Q: What surface of the target does this nanobody cover?

The target, coenzyme PQQ synthesis protein D (PqqD) from Desulfocapsa sulfexigens: MIIKTQVYKLSKDVLRQEIDGETVLLDMKSENYFGLNDVGSHVLEMLQDGSNLDSLVSHLLSIYEIGKQQLEIDITELLQQLLDAGLISPS

The starting nanobody: QVQLQESGGGLVQAGGSLRLTCALSERIDSFNLVGWFRQPPGKEREFVASLRPSSGSTHYTDSVKGRFTISRDNAENTLYLQMNSLKTEDTAVYYCAALLRFTGDSYLEDFYWGQGTQVTVSS

In silico complex, binder last:
């Protein structure tokens, strides 16, 4: 479950690679591979230093033309996916 | 369910050629990226080649540039890897891989994988 003020941080066992402009993640522990779109890649960059949902949404609203409520829903789902895959953890 | 099936692996002498085939259960245009990875004996899986269906653009890891060619046949839902001038260090299990196109509310997608096909290059 994603908590709005909880700081989440990218696992240091996650490698990031670009293949033909596509951001690809490798979890070195599980050897699972994932792809991220542009918004997801920006979220990942912020998670390297640690960030919470509120901070992610606030920053992304300054960059992308996305409605706040839809962005909150989308980023919550992304964080939940990353957490379930073991790619991020509470910090 | 997205399903990928590789074929065409085998034993080949150094300097030889093989053509790998990947049958996909979905239209190639439904994927954001398709490609080939390999896992050498005792090592982690590594990227080999990719093709972006929307543009036709291709990308290769440095060690295979000029020797390997990725291509496709949309009518047959098939991806190919032509491997020429094979070296013993190309020995690996080769995996076909595919990433679905992102929808408007999806920012992260898994890669789908085939079962792998063994390529063994003897000296």
């Amino acid at each position: 479950m994603i908590i709005k003020t909880q700081v989440y941080k990218l696992s240091k066992d996650v490698l990031r690679q670009e293949i033909d402009g596509e951001t690809v993640l490798l979890d070195m522990k599980s050897e699972n591979y994932f792809g991220l779109n542009d918004v997801g890649s920006h979220v990942l960059e912020m998670l390297q230093d640690g960030s919470n949902l509120d901070s992610l949404v606030s920053h992304l609203l300054s960059i992308y033309e996305i409605g706040k409520q839809q962005l909150e829903i989308d980023i919550t789902e992304l964080l939940q996916q990353l957490l379930d895959a073991g790619l991020i953890s509470p910090s | 369910q997205v399903q990928l099936q590789e074929s065409g692996g085998g034993l080949v002498q150094a300097g030889g050629s093989l053509r790998l085939t990947c049958a996909l259960s979905e239209r190639i245009d439904s994927f954001n990226l398709v490609g080939w990875f390999r896992q050498p004996p005792g090592k982690e899986r590594e990227f080999v080649a990719s093709l972006r269906p929307s543009s036709g653009s291709t990308h290769y890891t440095d060690s295979v540039k000029g020797r390997f060619t990725i291509s496709r046949d949309n009518a047959e839902n098939t991806l190919y890897l032509q491997m020429n001038s094979l070296k013993t260090e190309d020995t690996a299990v080769y995996y076909c891989a595919a990433l679905l196109r992102f929808t408007g509310d999806s920012y992260l997608e898994d890669f789908y994988w085939g079962q792998g096909t063994q390529v063994t290059v003897s000296s």

A: It covers PqqD's strands around Ile19 and Tyr33 to Leu36, adjoining loops, and a helical face including Asp74 and Leu78. Numbering is sequential along each chain. All structures and outcomes here are computed predictions, not measurements.

Q: The first trial is N32K/E109G. Binder Asn32 hydrogen-bonds to target Glu22, and binder Glu109 pairs backbones with target Gly35. Is the variant predicted to bind better?

A: No, far worse, with no reliable placement. Glycine may loosen the backbone pairing, though either replacement could be responsible.

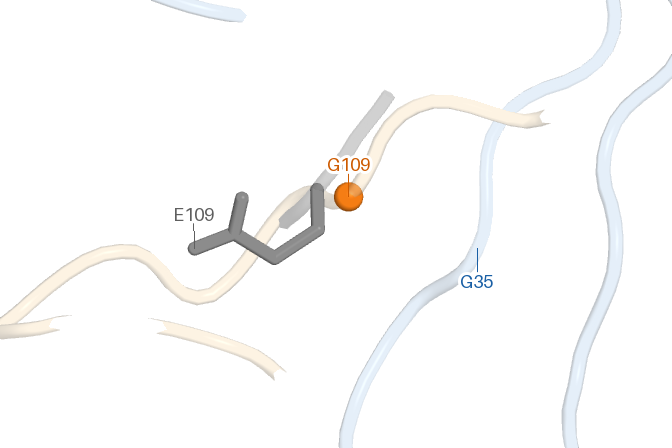
E109G beside target Gly35, with old side chains gray, new ones orange and target residues blue. Throughout, dashed lines are the polar contacts of just the one model drawn; the discussion ignores those that don't recur across predictions.

Q: Binder Phe102 rests on target Gly35, Leu36 and Asn37, while binder Ser106 grazes that asparagine. How does F102Y/S106Y affect the predicted favorability of binding?

A: It goes down, and the pose becomes uncertain. The added bulk may crowd the binder's CDR3 loop.

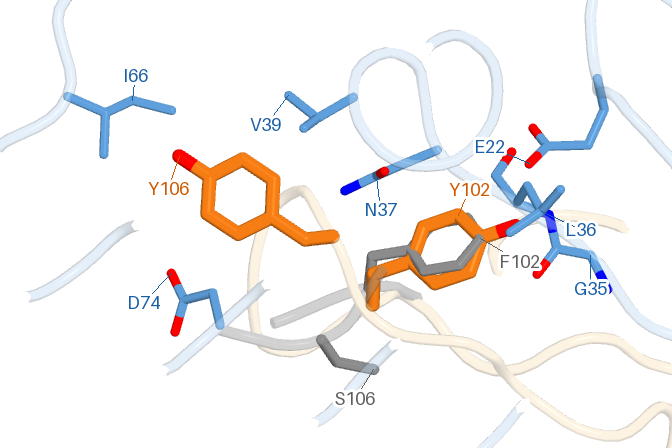
F102Y/S106Y, laid onto the earlier pose, near target Gly35, Leu36 and Asn37.

Q: Binder Ser57 hydrogen-bonds to target Asp20. Binder Tyr107 pairs backbones with target Asn37, hydrogen-bonds to Asp74 and lies against Val39, Ile75 and Leu78. Would S57R/F102A/Y107D mature predicted affinity?

A: No, predicted affinity erodes sharply, leaving no dependable pose. Losing both rings and putting an acid near target Asp74 are plausible causes.

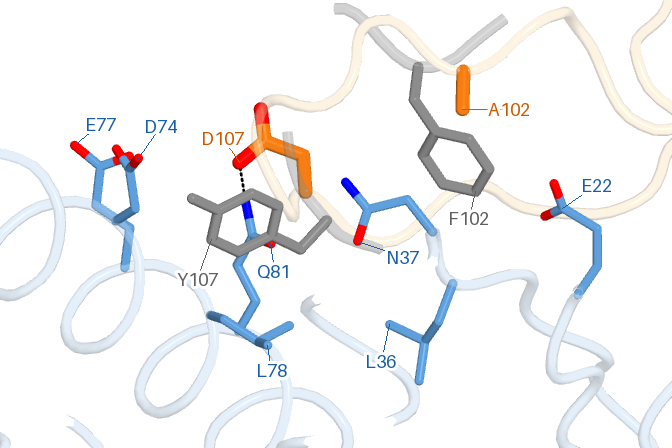
Y107D and F102A near target Leu36, Asn37 and Asp74.

Q: Is F102I/Y107F, at those same aromatic positions, likely to hurt?

A: Yes, the prediction is much worse, without a settled pose. Both side chains stay hydrophobic, so shape or the lost hydroxyl may matter.

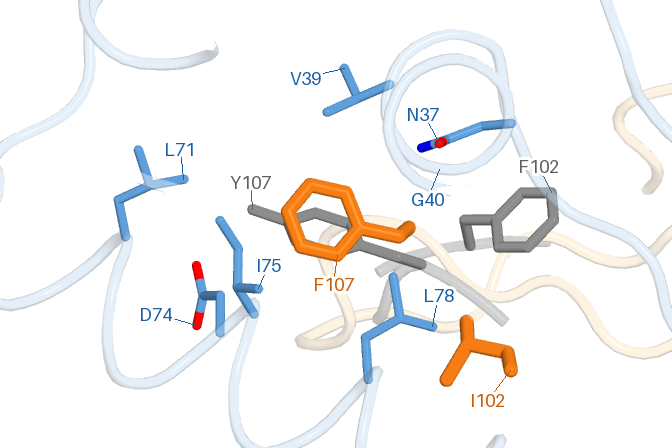
Y107F and F102I near target Asn37, Val39 and Asp74.

Q: Binder Ser50 only brushes target Ile19 and Asp20. Would S50N/Y107W strengthen the modelled grip?

A: Yes, and it becomes the best design so far. Binder Asn50 hydrogen-bonds to target Asp20, which loses its bond to binder Ser57. Binder Trp107 adds target Gly40 but drops the Asp74 hydrogen bond. Asparagine's reach or the broader ring may help.

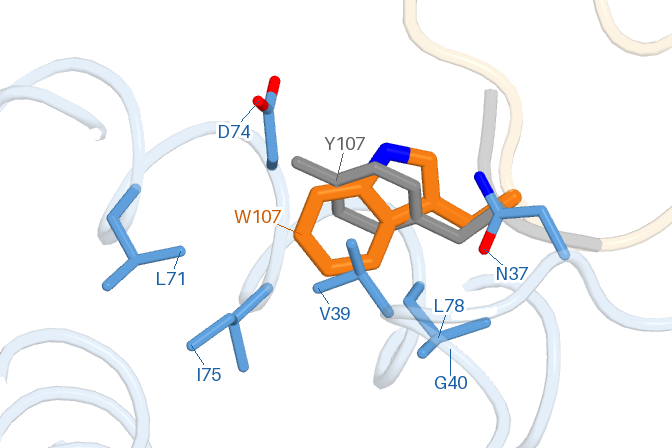
Y107W among target Asn37, Gly40, Asp74 and Leu78.

Q: N32R/W107H/E109R changes that ring and the partners of target Glu22 and Gly35. How should it rank against the best design so far?

A: Above it in predicted binding, so it carries forward. Binder Arg32 forms a salt bridge with target Glu22, binder His107 and Ser106 gain hydrogen bonds to target Asn37, and binder Arg109 keeps the backbone pairing. Positive charge probably suits this acidic surface.

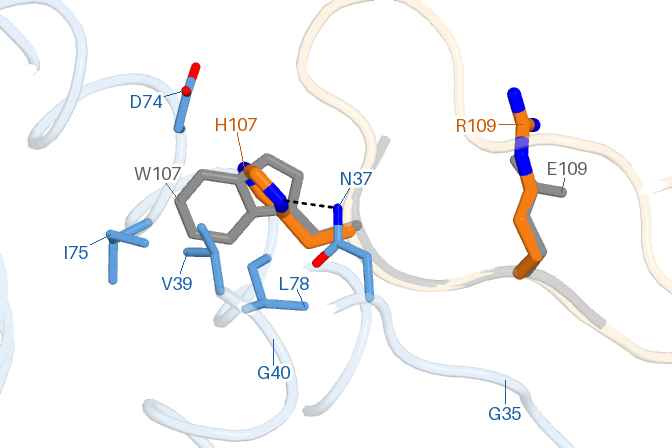
W107H and E109R near target Gly35, Asn37 and Asp74.

Q: Binder Leu108 nestles among target Phe34, Leu36, Gln81 and Leu82. Binder Phe111 covers target Val24, Tyr33 and Phe34. Is L108V/F111I predicted to bind better?

A: No, far worse, with no convincing pose. Smaller, beta-branched side chains may underfill this hydrophobic patch.

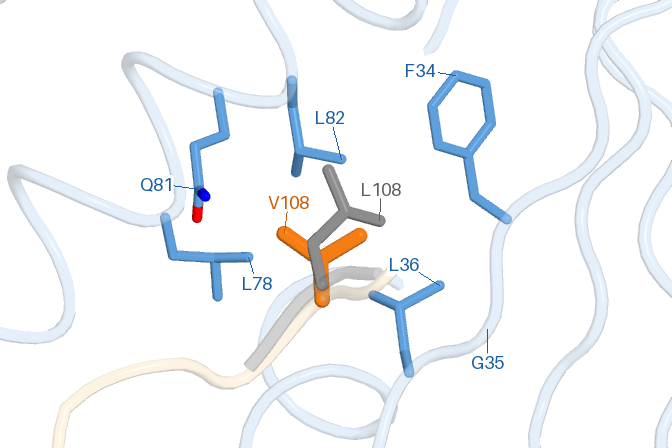
L108V among target Phe34, Leu36, Gln81 and Leu82.

Q: Binder Arg32 pairs with target Glu22, and binder Asp105 sits near the like charges of target Asp74 and Glu77. How does R32K/D105Q affect predicted binding?

A: It becomes less favorable. Binder Lys32 keeps the salt bridge and Gln105 removes the repulsion, so the contacts don't explain the loss.

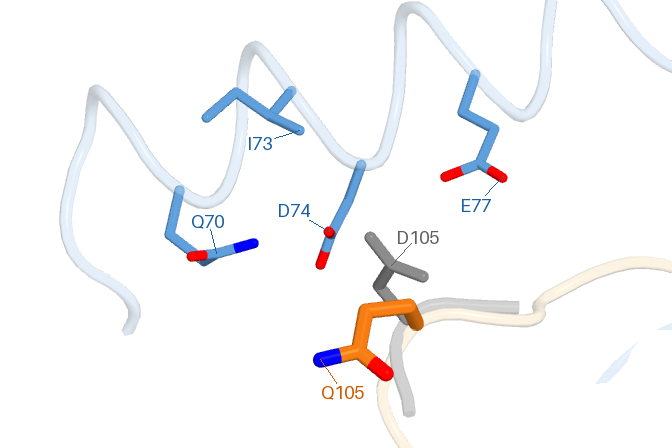
D105Q near target Asp74 and Glu77.

Q: Would L108M/R109Y, changing the binder's nestled leucine and its partner for target Gly35, mature predicted affinity?

A: No, predicted affinity falls steeply. Both positions keep their contacts, but binder Leu99 and Phe102 come off target Gly35, suggesting that the new side chains displace their neighbors.

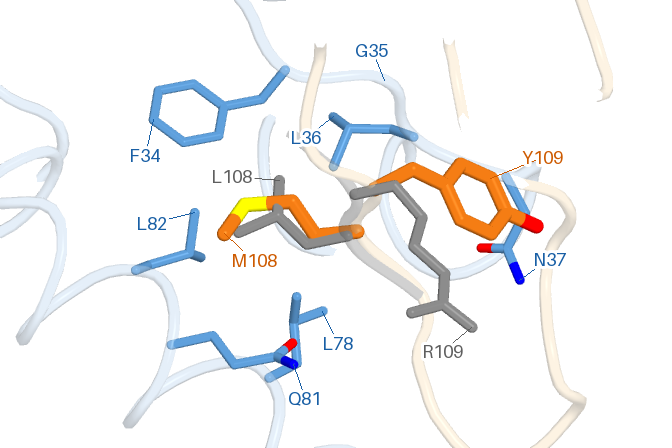
L108M/R109Y near target Phe34, Gly35 and Leu36.

Q: Binder Arg32 has its salt bridge, while Leu100 makes no lasting target contact. Is R32H/L100D likely to hurt?

A: Yes, it is predicted to. Binder His32 hydrogen-bonds to target Glu22 without a salt bridge, and the more negative overall charge may be unwelcome.

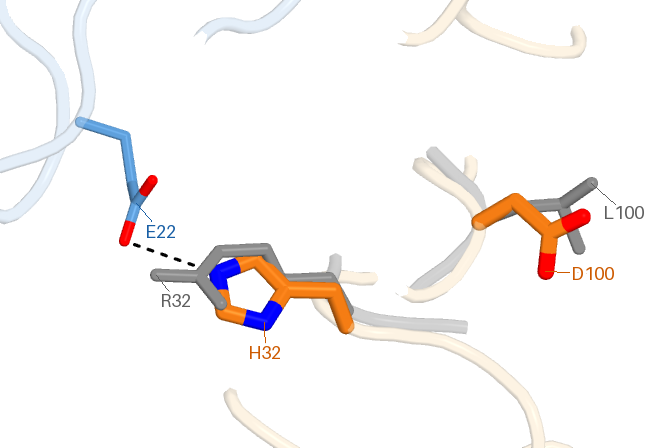
R32H/L100D with target Glu22.

Q: Binder Asn50 hydrogen-bonds to target Asp20, and binder Ser106's backbone to target Asn37. Would N50R/S106T strengthen the modelled grip?

A: No, it is predicted to weaken. Binder Arg50 gains a salt bridge to target Asp20, but binder Phe37 leaves target Ile19, perhaps because arginine crowds the site.

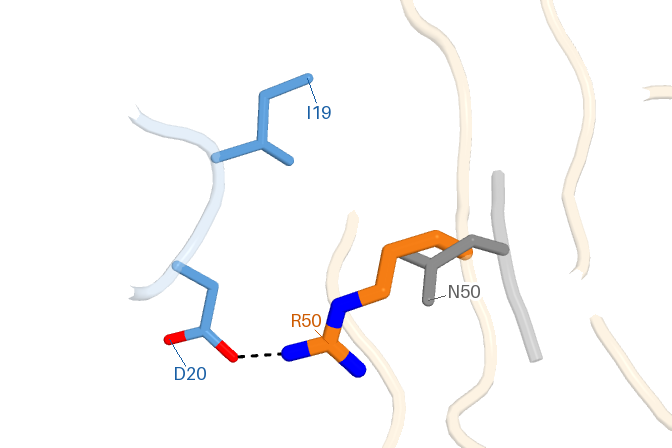
N50R beside target Ile19 and Asp20.

Q: Binder Leu99 and Phe102 both lie on target Gly35. Where should L99T/F102V rank?

A: Far below the best design so far, with no trustworthy predicted pose. Shorter side chains probably cannot cover the flat surface that glycine leaves.

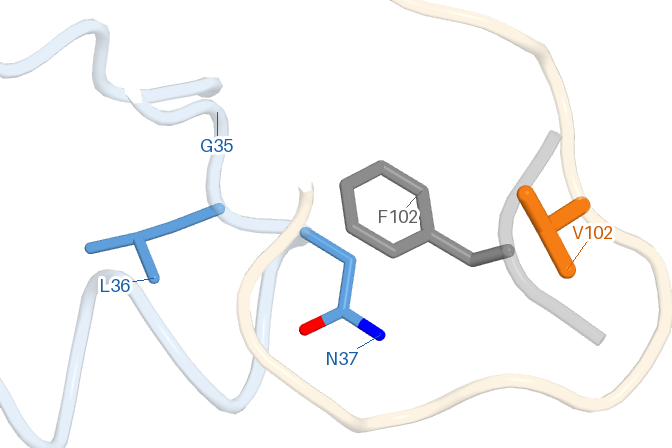
F102V beside target Gly35, Leu36 and Asn37.

Q: Binder Gly104 has no stable contact, and Asp110 leans on target Phe34. Is G104Q/D110S predicted to bind better?

A: Yes, and both replacements are kept. Binder Ser110 still meets target Phe34, while binder Gln104 skims target Asp74, which is no longer close to binder Asp105. Reduced repulsion may explain the gain.

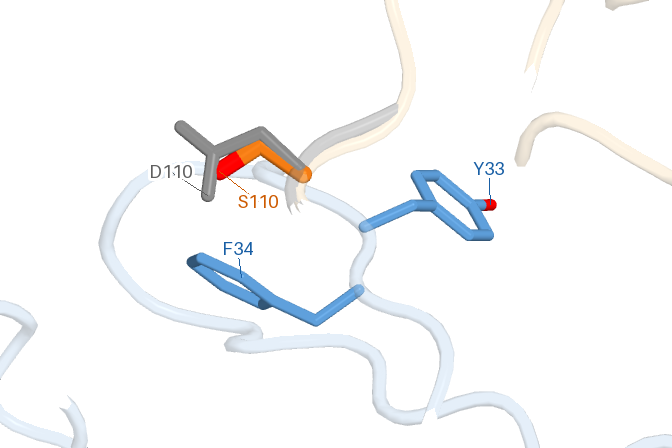
D110S beside target Tyr33 and Phe34.

Q: Binder Phe102, His107 and Arg109 hold the target's Gly35 to Asn37 stretch. What does F102P/H107Y/R109S do to the predicted favorability of binding?

A: It drops greatly. Binder Tyr107 regains its hydrogen bond to target Asp74, but binder Pro102 makes no lasting contact, and Ser106 and Ser110 lose interactions. Proline may reshape the loop.

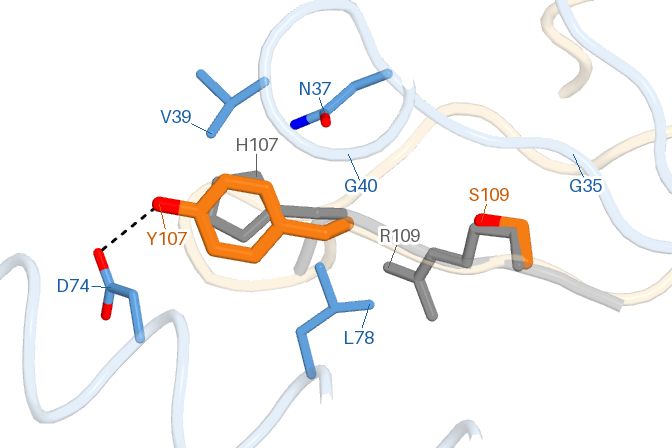
H107Y and R109S near target Gly35, Asn37 and Asp74.

Q: Binder Leu33 touches target Glu22, while binder Phe102 and Phe111 cover the strands. Would L33H/F102L/F111L mature predicted affinity?

A: No, it is predicted to erode severely, and the placement is uncertain. Leucine may be a poor substitute for flat rings here.

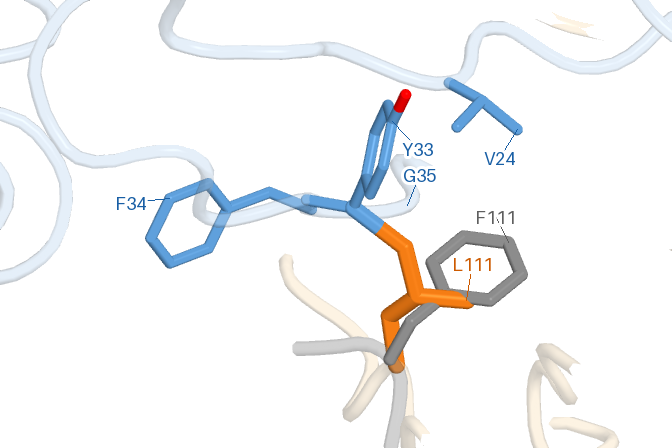
F111L near target Val24, Tyr33 and Phe34.

Q: Binder Gln104 grazes target Asp74, and binder Leu108 sits between the target's strand and helix. Is Q104P/L108Y likely to hurt?

A: Yes, the predicted loss is large. Binder Tyr108 adds contact with target Leu78, yet may be too bulky, or proline may strain the loop.

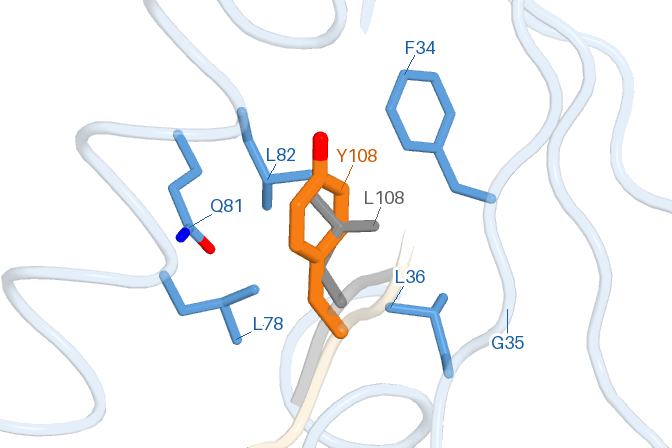
L108Y among target Phe34, Leu36, Leu78 and Leu82.

Q: Binder Arg109 and Ser110 meet target Gly35 and Phe34. Would R109F/S110Y strengthen the modelled grip?

A: No, the modelled grip is much weaker, with no clear pose. Adjacent rings may obstruct the backbone pairing, and a positive charge is lost.

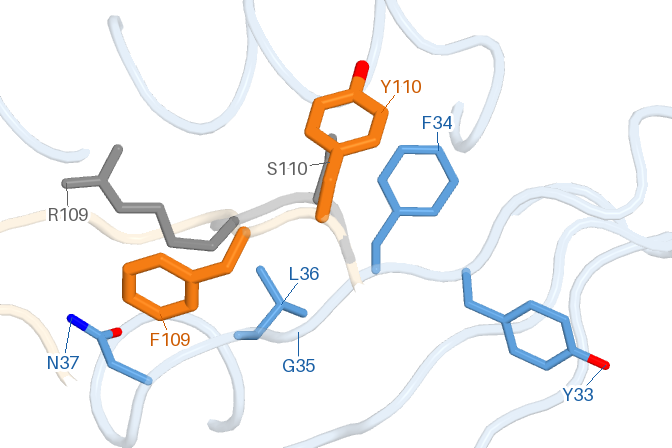
R109F/S110Y along target Tyr33 to Asn37.

Q: Which design is best overall?

A: The one carrying N32R/S50N/G104Q/Y107H/E109R/D110S. It is predicted to bind far better than the start, with a confidently modelled interface.

Its sequence: QVQLQESGGGLVQAGGSLRLTCALSERIDSFRLVGWFRQPPGKEREFVANLRPSSGSTHYTDSVKGRFTISRDNAENTLYLQMNSLKTEDTAVYYCAALLRFTQDSHLRSFYWGQGTQVTVSS

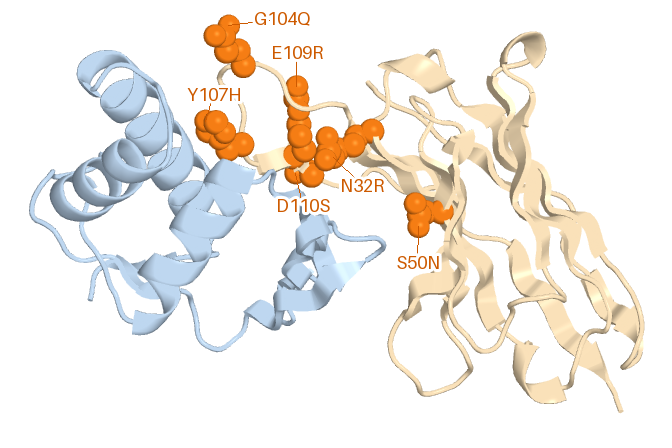
The final complex, with the target pale blue, the binder pale orange and changed side chains as orange spheres.

Q: What does this target want from a binder?

A: The predictions favor a CDR3 whose positions 107, 109 and 111 pair backbones with target Asn37, Gly35 and Tyr33, supported by hydrophobic binder Leu99, Phe102, Leu108 and Phe111. Around that core, they favor binder Arg32 and Asn50 facing target Glu22 and Asp20. The binder also does best with a hydrogen-bonding ring at 107, arginine at 109 and a small neutral residue at 110.

They disfavor added acids, aromatic rings at binder position 109, and replacing binder Phe102, Leu108 or Phe111, even conservatively. Every trial combines replacements, so each of these individual preferences remains an inference.